# Side-chain swaps in an antibody Fv designed against a carrier domain-containing protein

The target was a carrier domain-containing protein from Alphaproteobacteria: MTQDNTEMYNQICEILKTHSKVDVKITPQTLIATDLAIDSVEMFDLVMEIEEQYDISFPLEEASDIDTVQSLVNIIERLTNV

The starting binder was an antibody Fv: VH: QVQLQESGPGLVKPSETLSLTCTVSGFSSSFPRSHWVRQAPGKGLEWLGVINNYGNTEYNTPFTSRLTISVDTSKNQFSLKLSSVTAADTAVYYCARKEEFSPEHWGQGTLVTVSS VL: EIVLTQSPDFQSVTPKEKVTITCRASQSVLLSLHWYQQKPDQSPKLLIKHASGSESGIPSRFSGSGSGTDFTLTINSLEAEDAATYYCQQRLEYPYTFGQGTKLEIK

The predicted pose of the binder on its target:
């Protein structure tokens, strides 16, 4: 994780907290679906909030590549060209 | 709160370069997306392009050879240059900006007339 | 390039009426369809984002619906201040595109 990732990572963690059904510490290795109990309906809402906040379009094929928090941040960085 | 203001010459001669600057005042965020949109008199809205604070751009297809969007993060400004203008480029030019966790904001627009 | 076609181009409306405006995309834009209001001599104002999400400060009489290729903006009880031109915009892929606009005037 680069220094450029730190601010976006922290922002994404704050968004994840509002969608999580559990109150656990979030790390780059945290599994979004299982560790945060985010099901497919909530994942859709999460992606829409990210699209709205960062002014990007999140392709459906990218959603299948989401597993850890770090994987999500990496996708968003690429879609925002950061 | 956040305010955007377009500035630049209102009259440009054909074949010259149209140059505009959008100045953003108020809070600045780390990952904004900044857009230029124009509207010819009596016509609809036309998206021109977008830039982020790292200088990465996307342009509307007809403009890829003539349009340059740039950013100066130290001044919280982004700019538009459109080369080789004709009367067809006469329009109101709007800047717009989306910052994360904030509403989208638009400038008031500035009319640029291309005329001899 | 994704073409957005609005209907109608123009509508003369009476206050308190329910008004619907449609936007049809030439290919699916999923939910990446947004609605703008532009009053005379003013800049555009975002009303609805992602097909149905209201932007901050937008009156509840405005609502959006649809997905894929067919979208609707609804004004449930029109007010005189709603006289404006309305645009849909897709942001699924570059270049971002607007519909041609729907002008609403008060009878």
């Amino acid at each position: 994780m680069t220094q450029d990732n730190t601010e976006m990572y922290n922002q994404i963690c704050e968004i994840l907290k509002t969608h999580s059904k559990v109150d656990v510490k979030i790390t780059p290795q945290t599994l979004i679906a299982t560790d945060l109990a985010i099901d497919s309906v909530e994942m859709f809402d999460l992606v829409m909030e990210i699209e709205e906040q960062y002014d990007i379009s999140f392709p459906l094929e990218e959603a299948s590549d989401i597993d850890t928090v770090q994987s999500l941040v990496n996708i968003i960085e690429r879609l925002t060209n950061v | 709160q956040v305010q955007l203001q377009e500035s630049g010459p209102g009259l440009v001669k054909p074949s010259e370069t149209l140059s505009l600057t959008c100045t953003v005042s108020g809070f600045s965020s780390s990952f904004p997306r900044s857009h230029w949109v124009r509207q010819a008199p009596g016509k609809g809205l036309e998206w021109l392009g977008v830039i982020n604070n790292y200088g990465n751009t996307e342009y509307n297809t007809p403009f890829t050879s003539r349009l340059t969007i740039s950013v100066d993060t130290s001044k919280n400004q982004f700019s538009l240059k459109l080369s080789s203008v004709t009367a067809a480029d006469t329009a109101v030019y709007y800047c717009a900006r989306k910052e994360e966790f904030s509403p989208e904001h638009w400038g008031q627009g500035t009319l640029v007339t291309v005329s001899s | 390039e994704i073409v957005l076609t609005q209907s109608p181009d123009f509508q003369s409306v009476t206050p308190k009426e329910k008004v619907t405006i449609t936007c049809r995309a030439s290919q699916s834009v999923l939910l990446s369809l947004h609605w703008y209001q532009q009053k005379p001599d003013q800049s555009p104002k975002l009303l609805i984002k992602h097909a149905s999400g209201s932007e901050s400060g937008i009156p509840s009489r405005f609502s959006g619906s649809g997905s894929g290729t067919d979208f609707t903006l609804t004004i449930n009880s029109l007010e005189a201040e709603d006289a404006a031109t309305y645009y849909c915009q897709q942001r699924l892929e570059y270049p971002y595109t607007f519909g041609q606009g729907t002008k609403l005037e008060i009878k």

Residues are numbered sequentially along each chain, and binder residues carry the prefix VH or VL. Every contact and outcome described here was computed from predicted structures of the interface, and none was measured.

The site included several target helices and the loop from D55 to S57. VH faced target E7, M8, Q11, I15, Q53 and Y54, along with the end of the chain, T80 to V82. VL met hydrophobic F44, M48 and L60 and acidic E51 and E52 on the target, and both chains reached target D55. Each candidate made one swap in the reference, meaning the best design up to that point.

1. VL K49→E changed a framework lysine that lay against target E52 and formed a salt bridge with it. The predicted loss was large, and the starting design remained the reference. The candidate could not be placed on the target with confidence. Reversing the charge probably set two carboxylates side by side, turning attraction into repulsion.

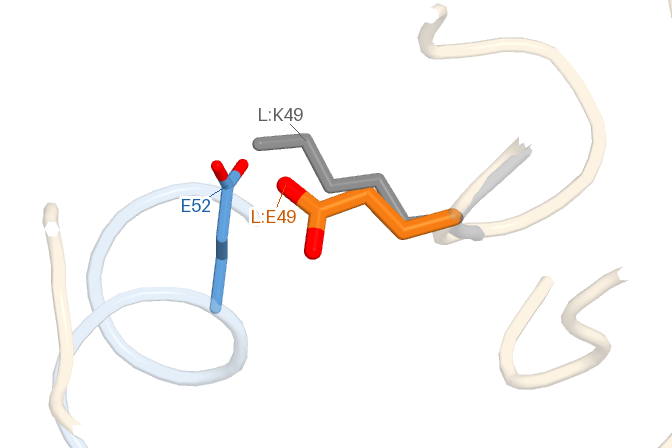
VL K49→E overlaid on the reference pose near target E52, with the old side chain in gray, the new one in orange and the target residue in blue. In every panel, a dashed line is a polar contact in that particular model; the discussion ignores those that don't recur across predictions.

2. VH E99→L replaced a CDR-H3 glutamate that only grazed target Q53. This candidate ranked worse and was set aside. Leucine made equally little contact, but elsewhere VH F31 and VH Y54 lost their packing against target V82, which VH N56 now touched, and VH N52 lost its hydrogen bond to the target N81 backbone. The cost may have been indirect, with a hydrophobic side chain shifting the neighboring loops.

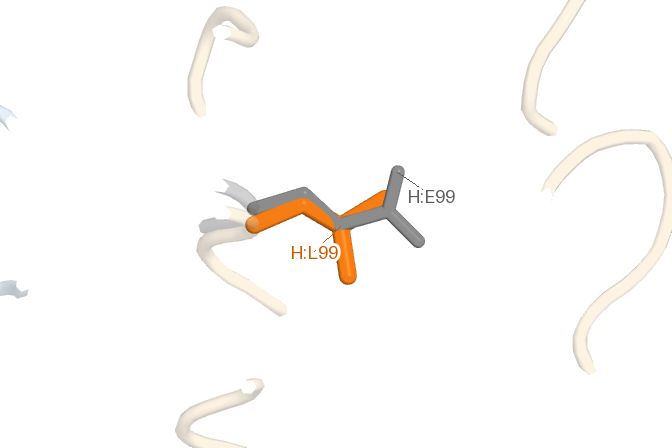
VH E99→L, with no target residue near enough to be drawn.

3. VH F101→L exchanged one hydrophobic residue for another in CDR-H3. The phenylalanine rested against target Q11, I15 and Q53, and its backbone formed a hydrogen bond with Q53. The swap was predicted to be severely damaging and was not kept. No reliable binding arrangement emerged. Leucine is smaller and branched, and it probably could not cover the surface that the flat ring spanned.

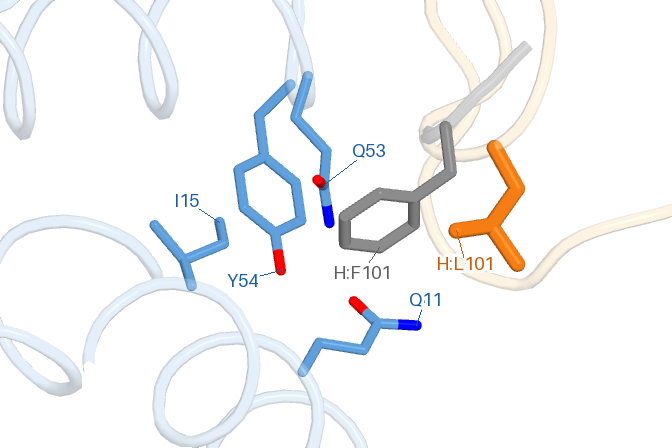
VH F101→L beside target Q11, I15, Q53 and Y54.

4. VH Y54→K altered a CDR-H2 tyrosine that leaned on target V82. The result was a predicted gain, and this candidate became the reference. Lysine preserved the packing and added a hydrogen bond to the V82 backbone. It seems to have suited the end of the target chain because it offers both a flexible hydrocarbon stem for the valine and an amino group for a backbone oxygen.

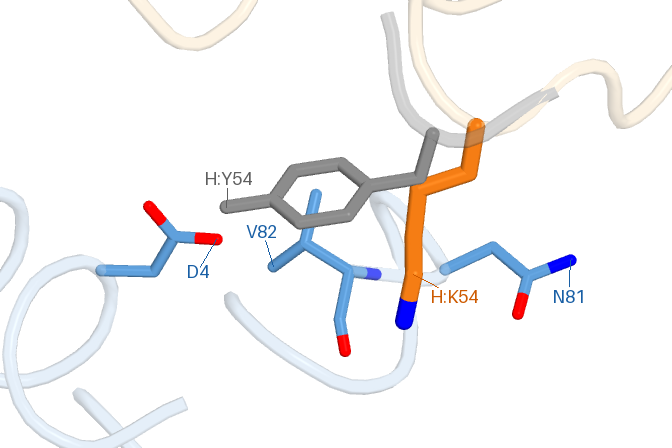
VH Y54→K with target D4, N81 and V82.

5. VH R33→Y replaced a CDR-H1 arginine that engaged target D55 through packing, a salt bridge and a hydrogen bond to its backbone. The candidate ranked far worse, leaving the reference unchanged. Its position on the target was too uncertain for contacts to be assigned. Tyrosine can donate a hydrogen bond, but its rigid, neutral ring was probably a poor substitute for a positive group beside the aspartate.

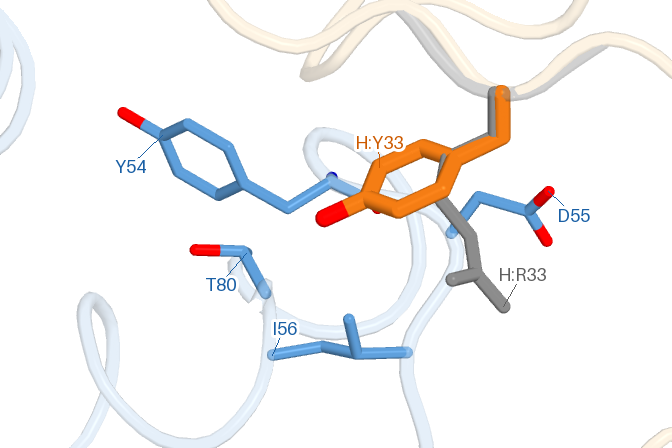
VH R33→Y overlaid on the reference pose, with target Y54, D55, I56 and T80.

6. VH E100→P changed a CDR-H3 glutamate that hydrogen-bonded to target Q11, touched target Y54 and lay near the like charge of target E7. The swap was predicted to be tolerated, with no clear advantage, and was not adopted. Proline gave up the hydrogen bond and packed against target Q11, Q53 and Y54. Broader packing and relief from charge repulsion may have balanced the missing bond.

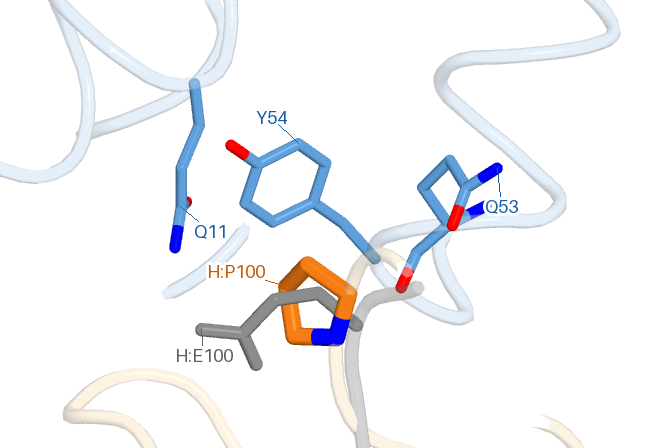
VH E100→P next to target Q11, Q53 and Y54.

7. VH F31→T replaced a CDR-H1 ring that nestled among target D4, E7, M8, Q11, Y54 and V82. A large predicted loss followed, and phenylalanine stayed. The modelling gave no dependable complex for this candidate. The ring had bridged parts of the target far apart in sequence, and a short, polar threonine was probably unable to fill that space.

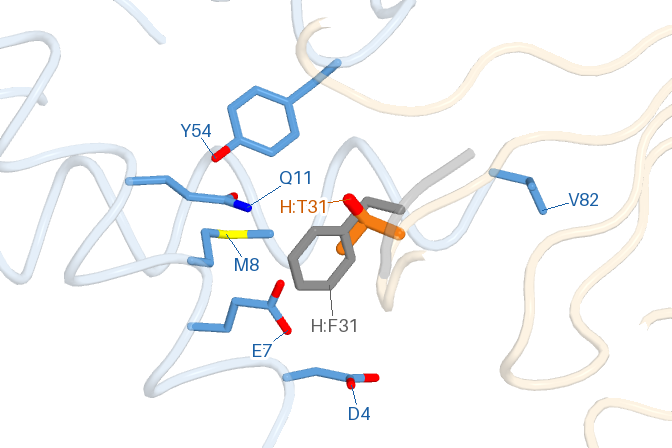
VH F31→T among target D4, E7, M8, Q11, Y54 and V82.

8. VL G53→K put a side chain on a CDR-L2 position that had no consistent contact with the target. The candidate ranked better and became the reference, carrying VH K54 with it. The new lysine lay against target E52 and formed a salt bridge, while VH N56 lost its hydrogen bond to the target N81 backbone. Additional positive charge at this acidic patch apparently outweighed that loss.

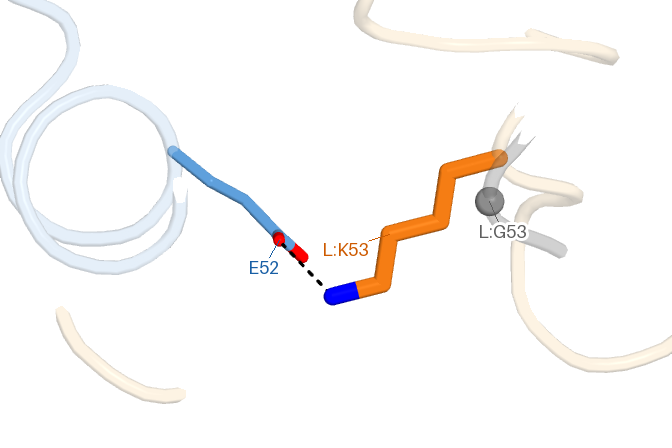
VL G53→K and target E52.

9. VH E100→T altered the glutamate that, in this reference, hydrogen-bonded to target Q11 and packed against target Q11 and Y54. The swap was predicted to be damaging and was dropped. Threonine retained the packing without the hydrogen bond, and VH N56 regained its bond to the target N81 backbone. Since proline had also lacked the bond to Q11, its absence could not be the whole explanation. Threonine may have offered less in return, either in packing or in loop rigidity.

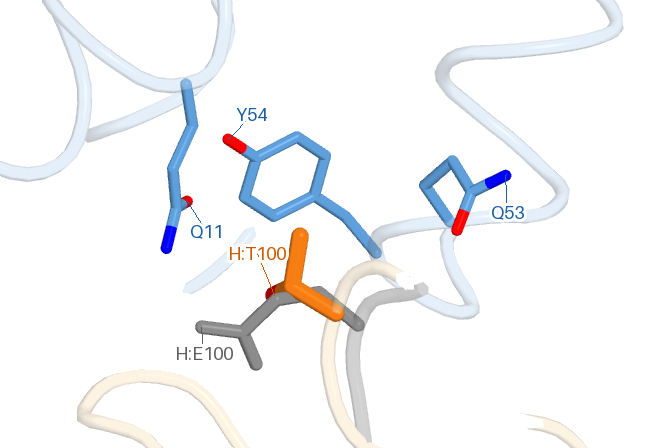
VH E100→T beside target Q11, Q53 and Y54.

10. VH E100→P was tried again, now alongside VL K53, replacing the same glutamate contacts with target Q11 and Y54. It ranked about level with the reference, which was retained. Proline rested against target Q53 and Y54, and the bond from VH N56 to the target N81 backbone returned. Contact with Q53, which threonine had not made, may have helped offset the lost hydrogen bond to Q11.

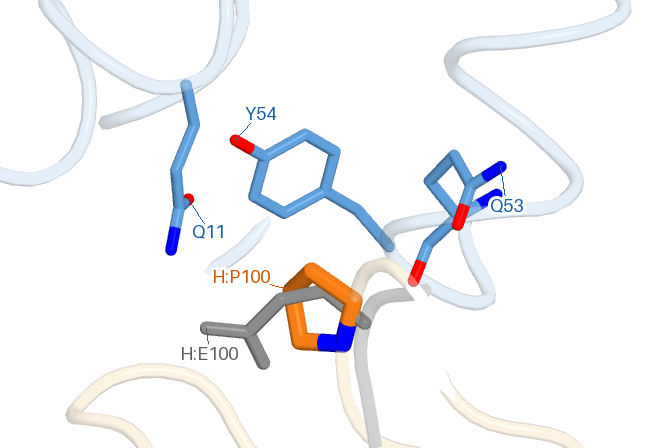
VH E100→P with target Q11, Q53 and Y54.

11. VL K49→Q put a neutral amide in place of the lysine that packed against target E52 and paired with its charge. The outcome was a predicted loss, so lysine was kept. Glutamine still touched E52 but formed no salt bridge, while VH N56 recovered its bond to the target N81 backbone. Together with candidate 1, this suggested that charge mattered here: positive was favored, neutral was costly, and negative appeared costlier still.

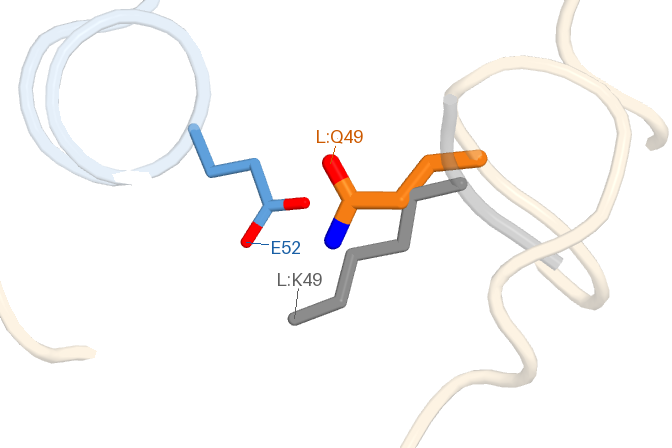
VL K49→Q near target E52.

12. VL Y96→R changed a CDR-L3 tyrosine that made only glancing contact with target D55. The swap was predicted to be advantageous and joined VH K54 and VL K53 in a new reference. Arginine formed a salt bridge with D55 and a hydrogen bond to its backbone, while VL R91 lost its own bridge to that residue. Hydrogen bonds also appeared from VH R33 to the target T80 backbone and from VH N56 to target N81, and VL H50 traded packing against target E51 for a hydrogen bond. The long, positive side chain probably engaged the aspartate better, although these surrounding adjustments may have contributed.

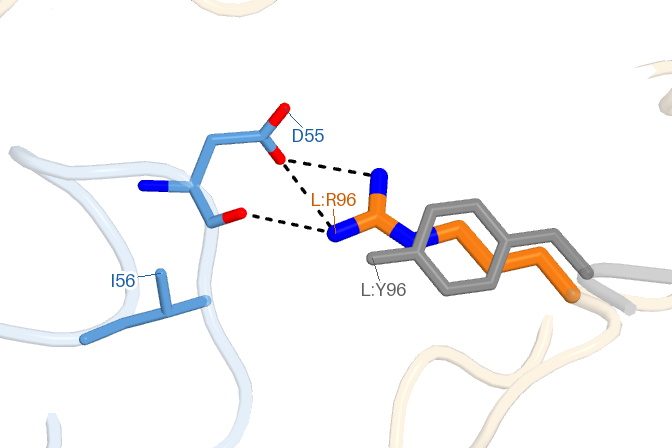
VL Y96→R beside target D55 and I56.

13. VH S28→T added a methyl group to a CDR-H1 serine that had no lasting contact with the target. The ranking was essentially unchanged, and the reference stood. Threonine likewise stayed clear of the target, which probably explains why the choice mattered little. The hydrogen bond from VH N56 to target N81 disappeared without evident cost.

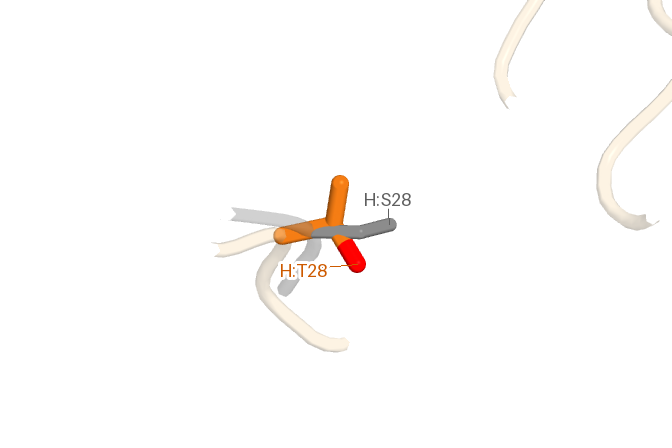
VH S28→T, with no target residue close enough to show.

14. VH E99→Q removed the charge from the glutamate that skimmed target Q53. This swap was predicted to be tolerated but was not carried forward. Glutamine remained at the margin of Q53, and neighboring VH E100 gained packing against that residue. Compared with leucine in candidate 2, the result suggested that the position could do without a charge but preferred a polar side chain of similar shape.

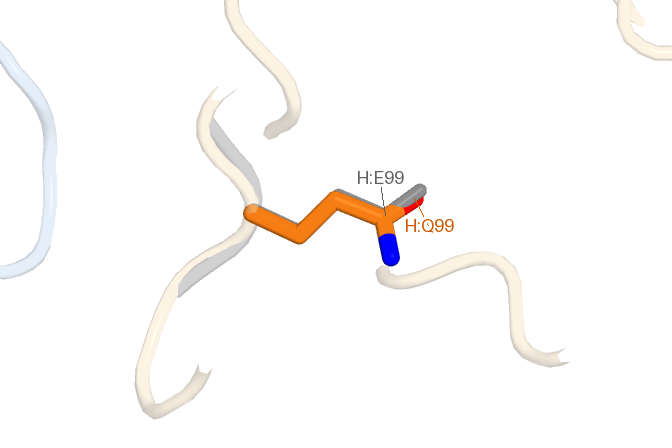
VH E99→Q, with no target residue within drawing range.

15. VH T57→V replaced a CDR-H2 threonine that scarcely reached target V82. Neither a gain nor a loss was predicted, and threonine stayed. Valine made the same marginal contact. The two side chains are nearly the same shape, and the hydroxyl apparently contributed little to the interface.

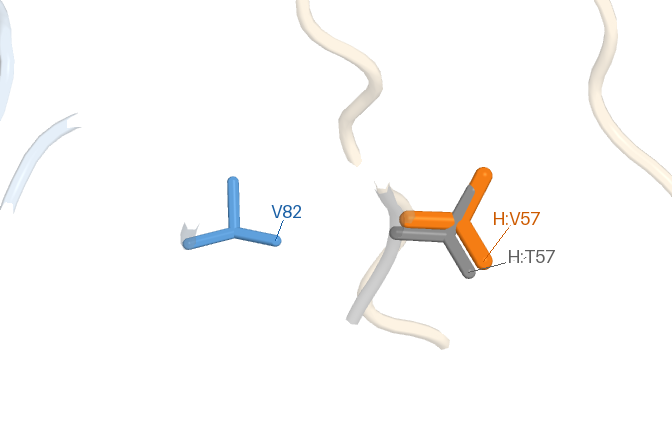
VH T57→V near target V82.

16. VH E58→I changed a CDR-H2 glutamate that rested against target V82. The candidate ranked about the same and did not displace the reference. Isoleucine maintained the contact, while VH N56 lost its hydrogen bond to target N81. A more hydrophobic partner might have been expected to suit the valine, but the contacts offered no clear reason for the lack of benefit.

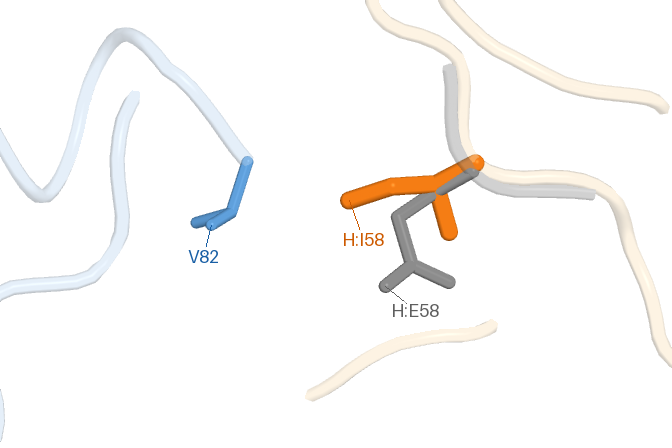
VH E58→I beside target V82.

17. VH S30→N lengthened a CDR-H1 residue that, in this reference, only brushed target E7. The predicted effect was neutral, and serine was retained. Asparagine packed against E7, and the bond from VH N56 to target N81 was again absent. The changes may have cancelled, or both may have been too peripheral to matter.

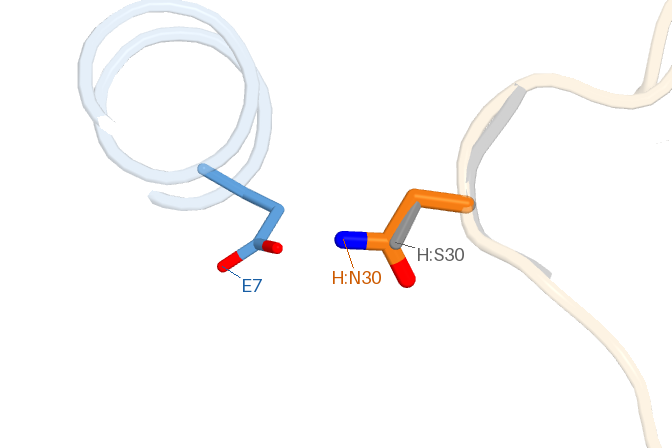
VH S30→N next to target E7.

18. VH E100→P was made in the reference containing VL R96, where the glutamate still hydrogen-bonded to target Q11 and lay against target Q11 and Y54. The two designs ranked about equally, so glutamate remained. Proline packed against target Q11, Q53 and Y54. VH R33 lost its contact with target I56 and its bond to the target T80 backbone, and VH N56 lost its bond to target N81. Proline's packing again seemed to compensate for what was given up.

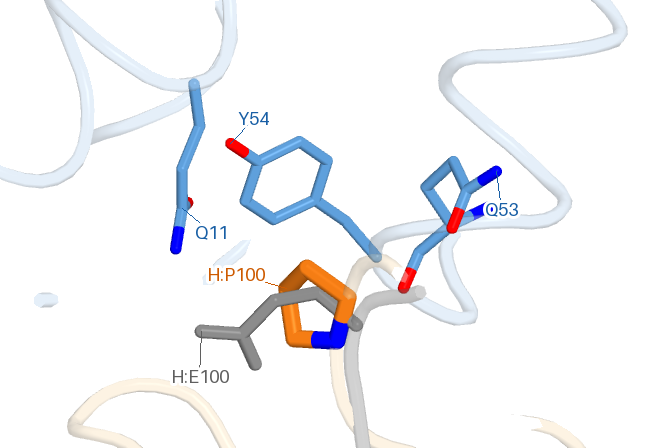
VH E100→P alongside target Q11, Q53 and Y54.

The best design overall was candidate 12, which combined VH Y54→K, VL G53→K and VL Y96→R. It ranked far better than the start, and its interface was predicted with confidence.

Its sequence was: VH: QVQLQESGPGLVKPSETLSLTCTVSGFSSSFPRSHWVRQAPGKGLEWLGVINNKGNTEYNTPFTSRLTISVDTSKNQFSLKLSSVTAADTAVYYCARKEEFSPEHWGQGTLVTVSS VL: EIVLTQSPDFQSVTPKEKVTITCRASQSVLLSLHWYQQKPDQSPKLLIKHASKSESGIPSRFSGSGSGTDFTLTINSLEAEDAATYYCQQRLEYPRTFGQGTKLEIK

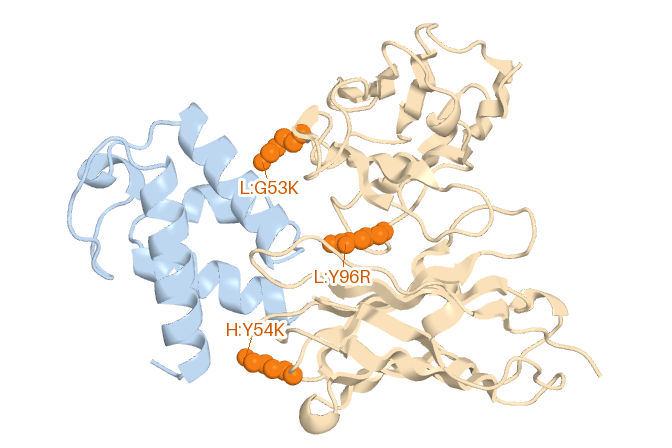
The whole final complex, with the target in pale blue, the binder in pale orange and the side chains that differ from the start as orange spheres.

Against this target, the predictions favored positive side chains at the acidic residues in the site. Target E52 was best served by VL K49 and VL K53, and target D55 by VH R33 and VL R96, with supporting contacts from VH H35 and VH K98. They also favored aromatic rings at VH 31, against target M8, Y54 and their neighbors, and at VH 101, against target Q11, I15 and Q53. Lysine was preferred to tyrosine at VH 54, although its contact with target V82 was not among those of the final interface. VL L30 and VL L31 covered target L60 and F44, but were never varied.

The predictions argued against neutralizing or reversing the charge of VL K49, putting tyrosine at VH 33, or shrinking either phenylalanine. VH 99 accepted glutamine but not leucine, and VH 100 accepted proline but not threonine. The swaps at VH 28, 30, 57 and 58 made little difference, which suggested more freedom at the rim of the interface than at its charged and aromatic anchors.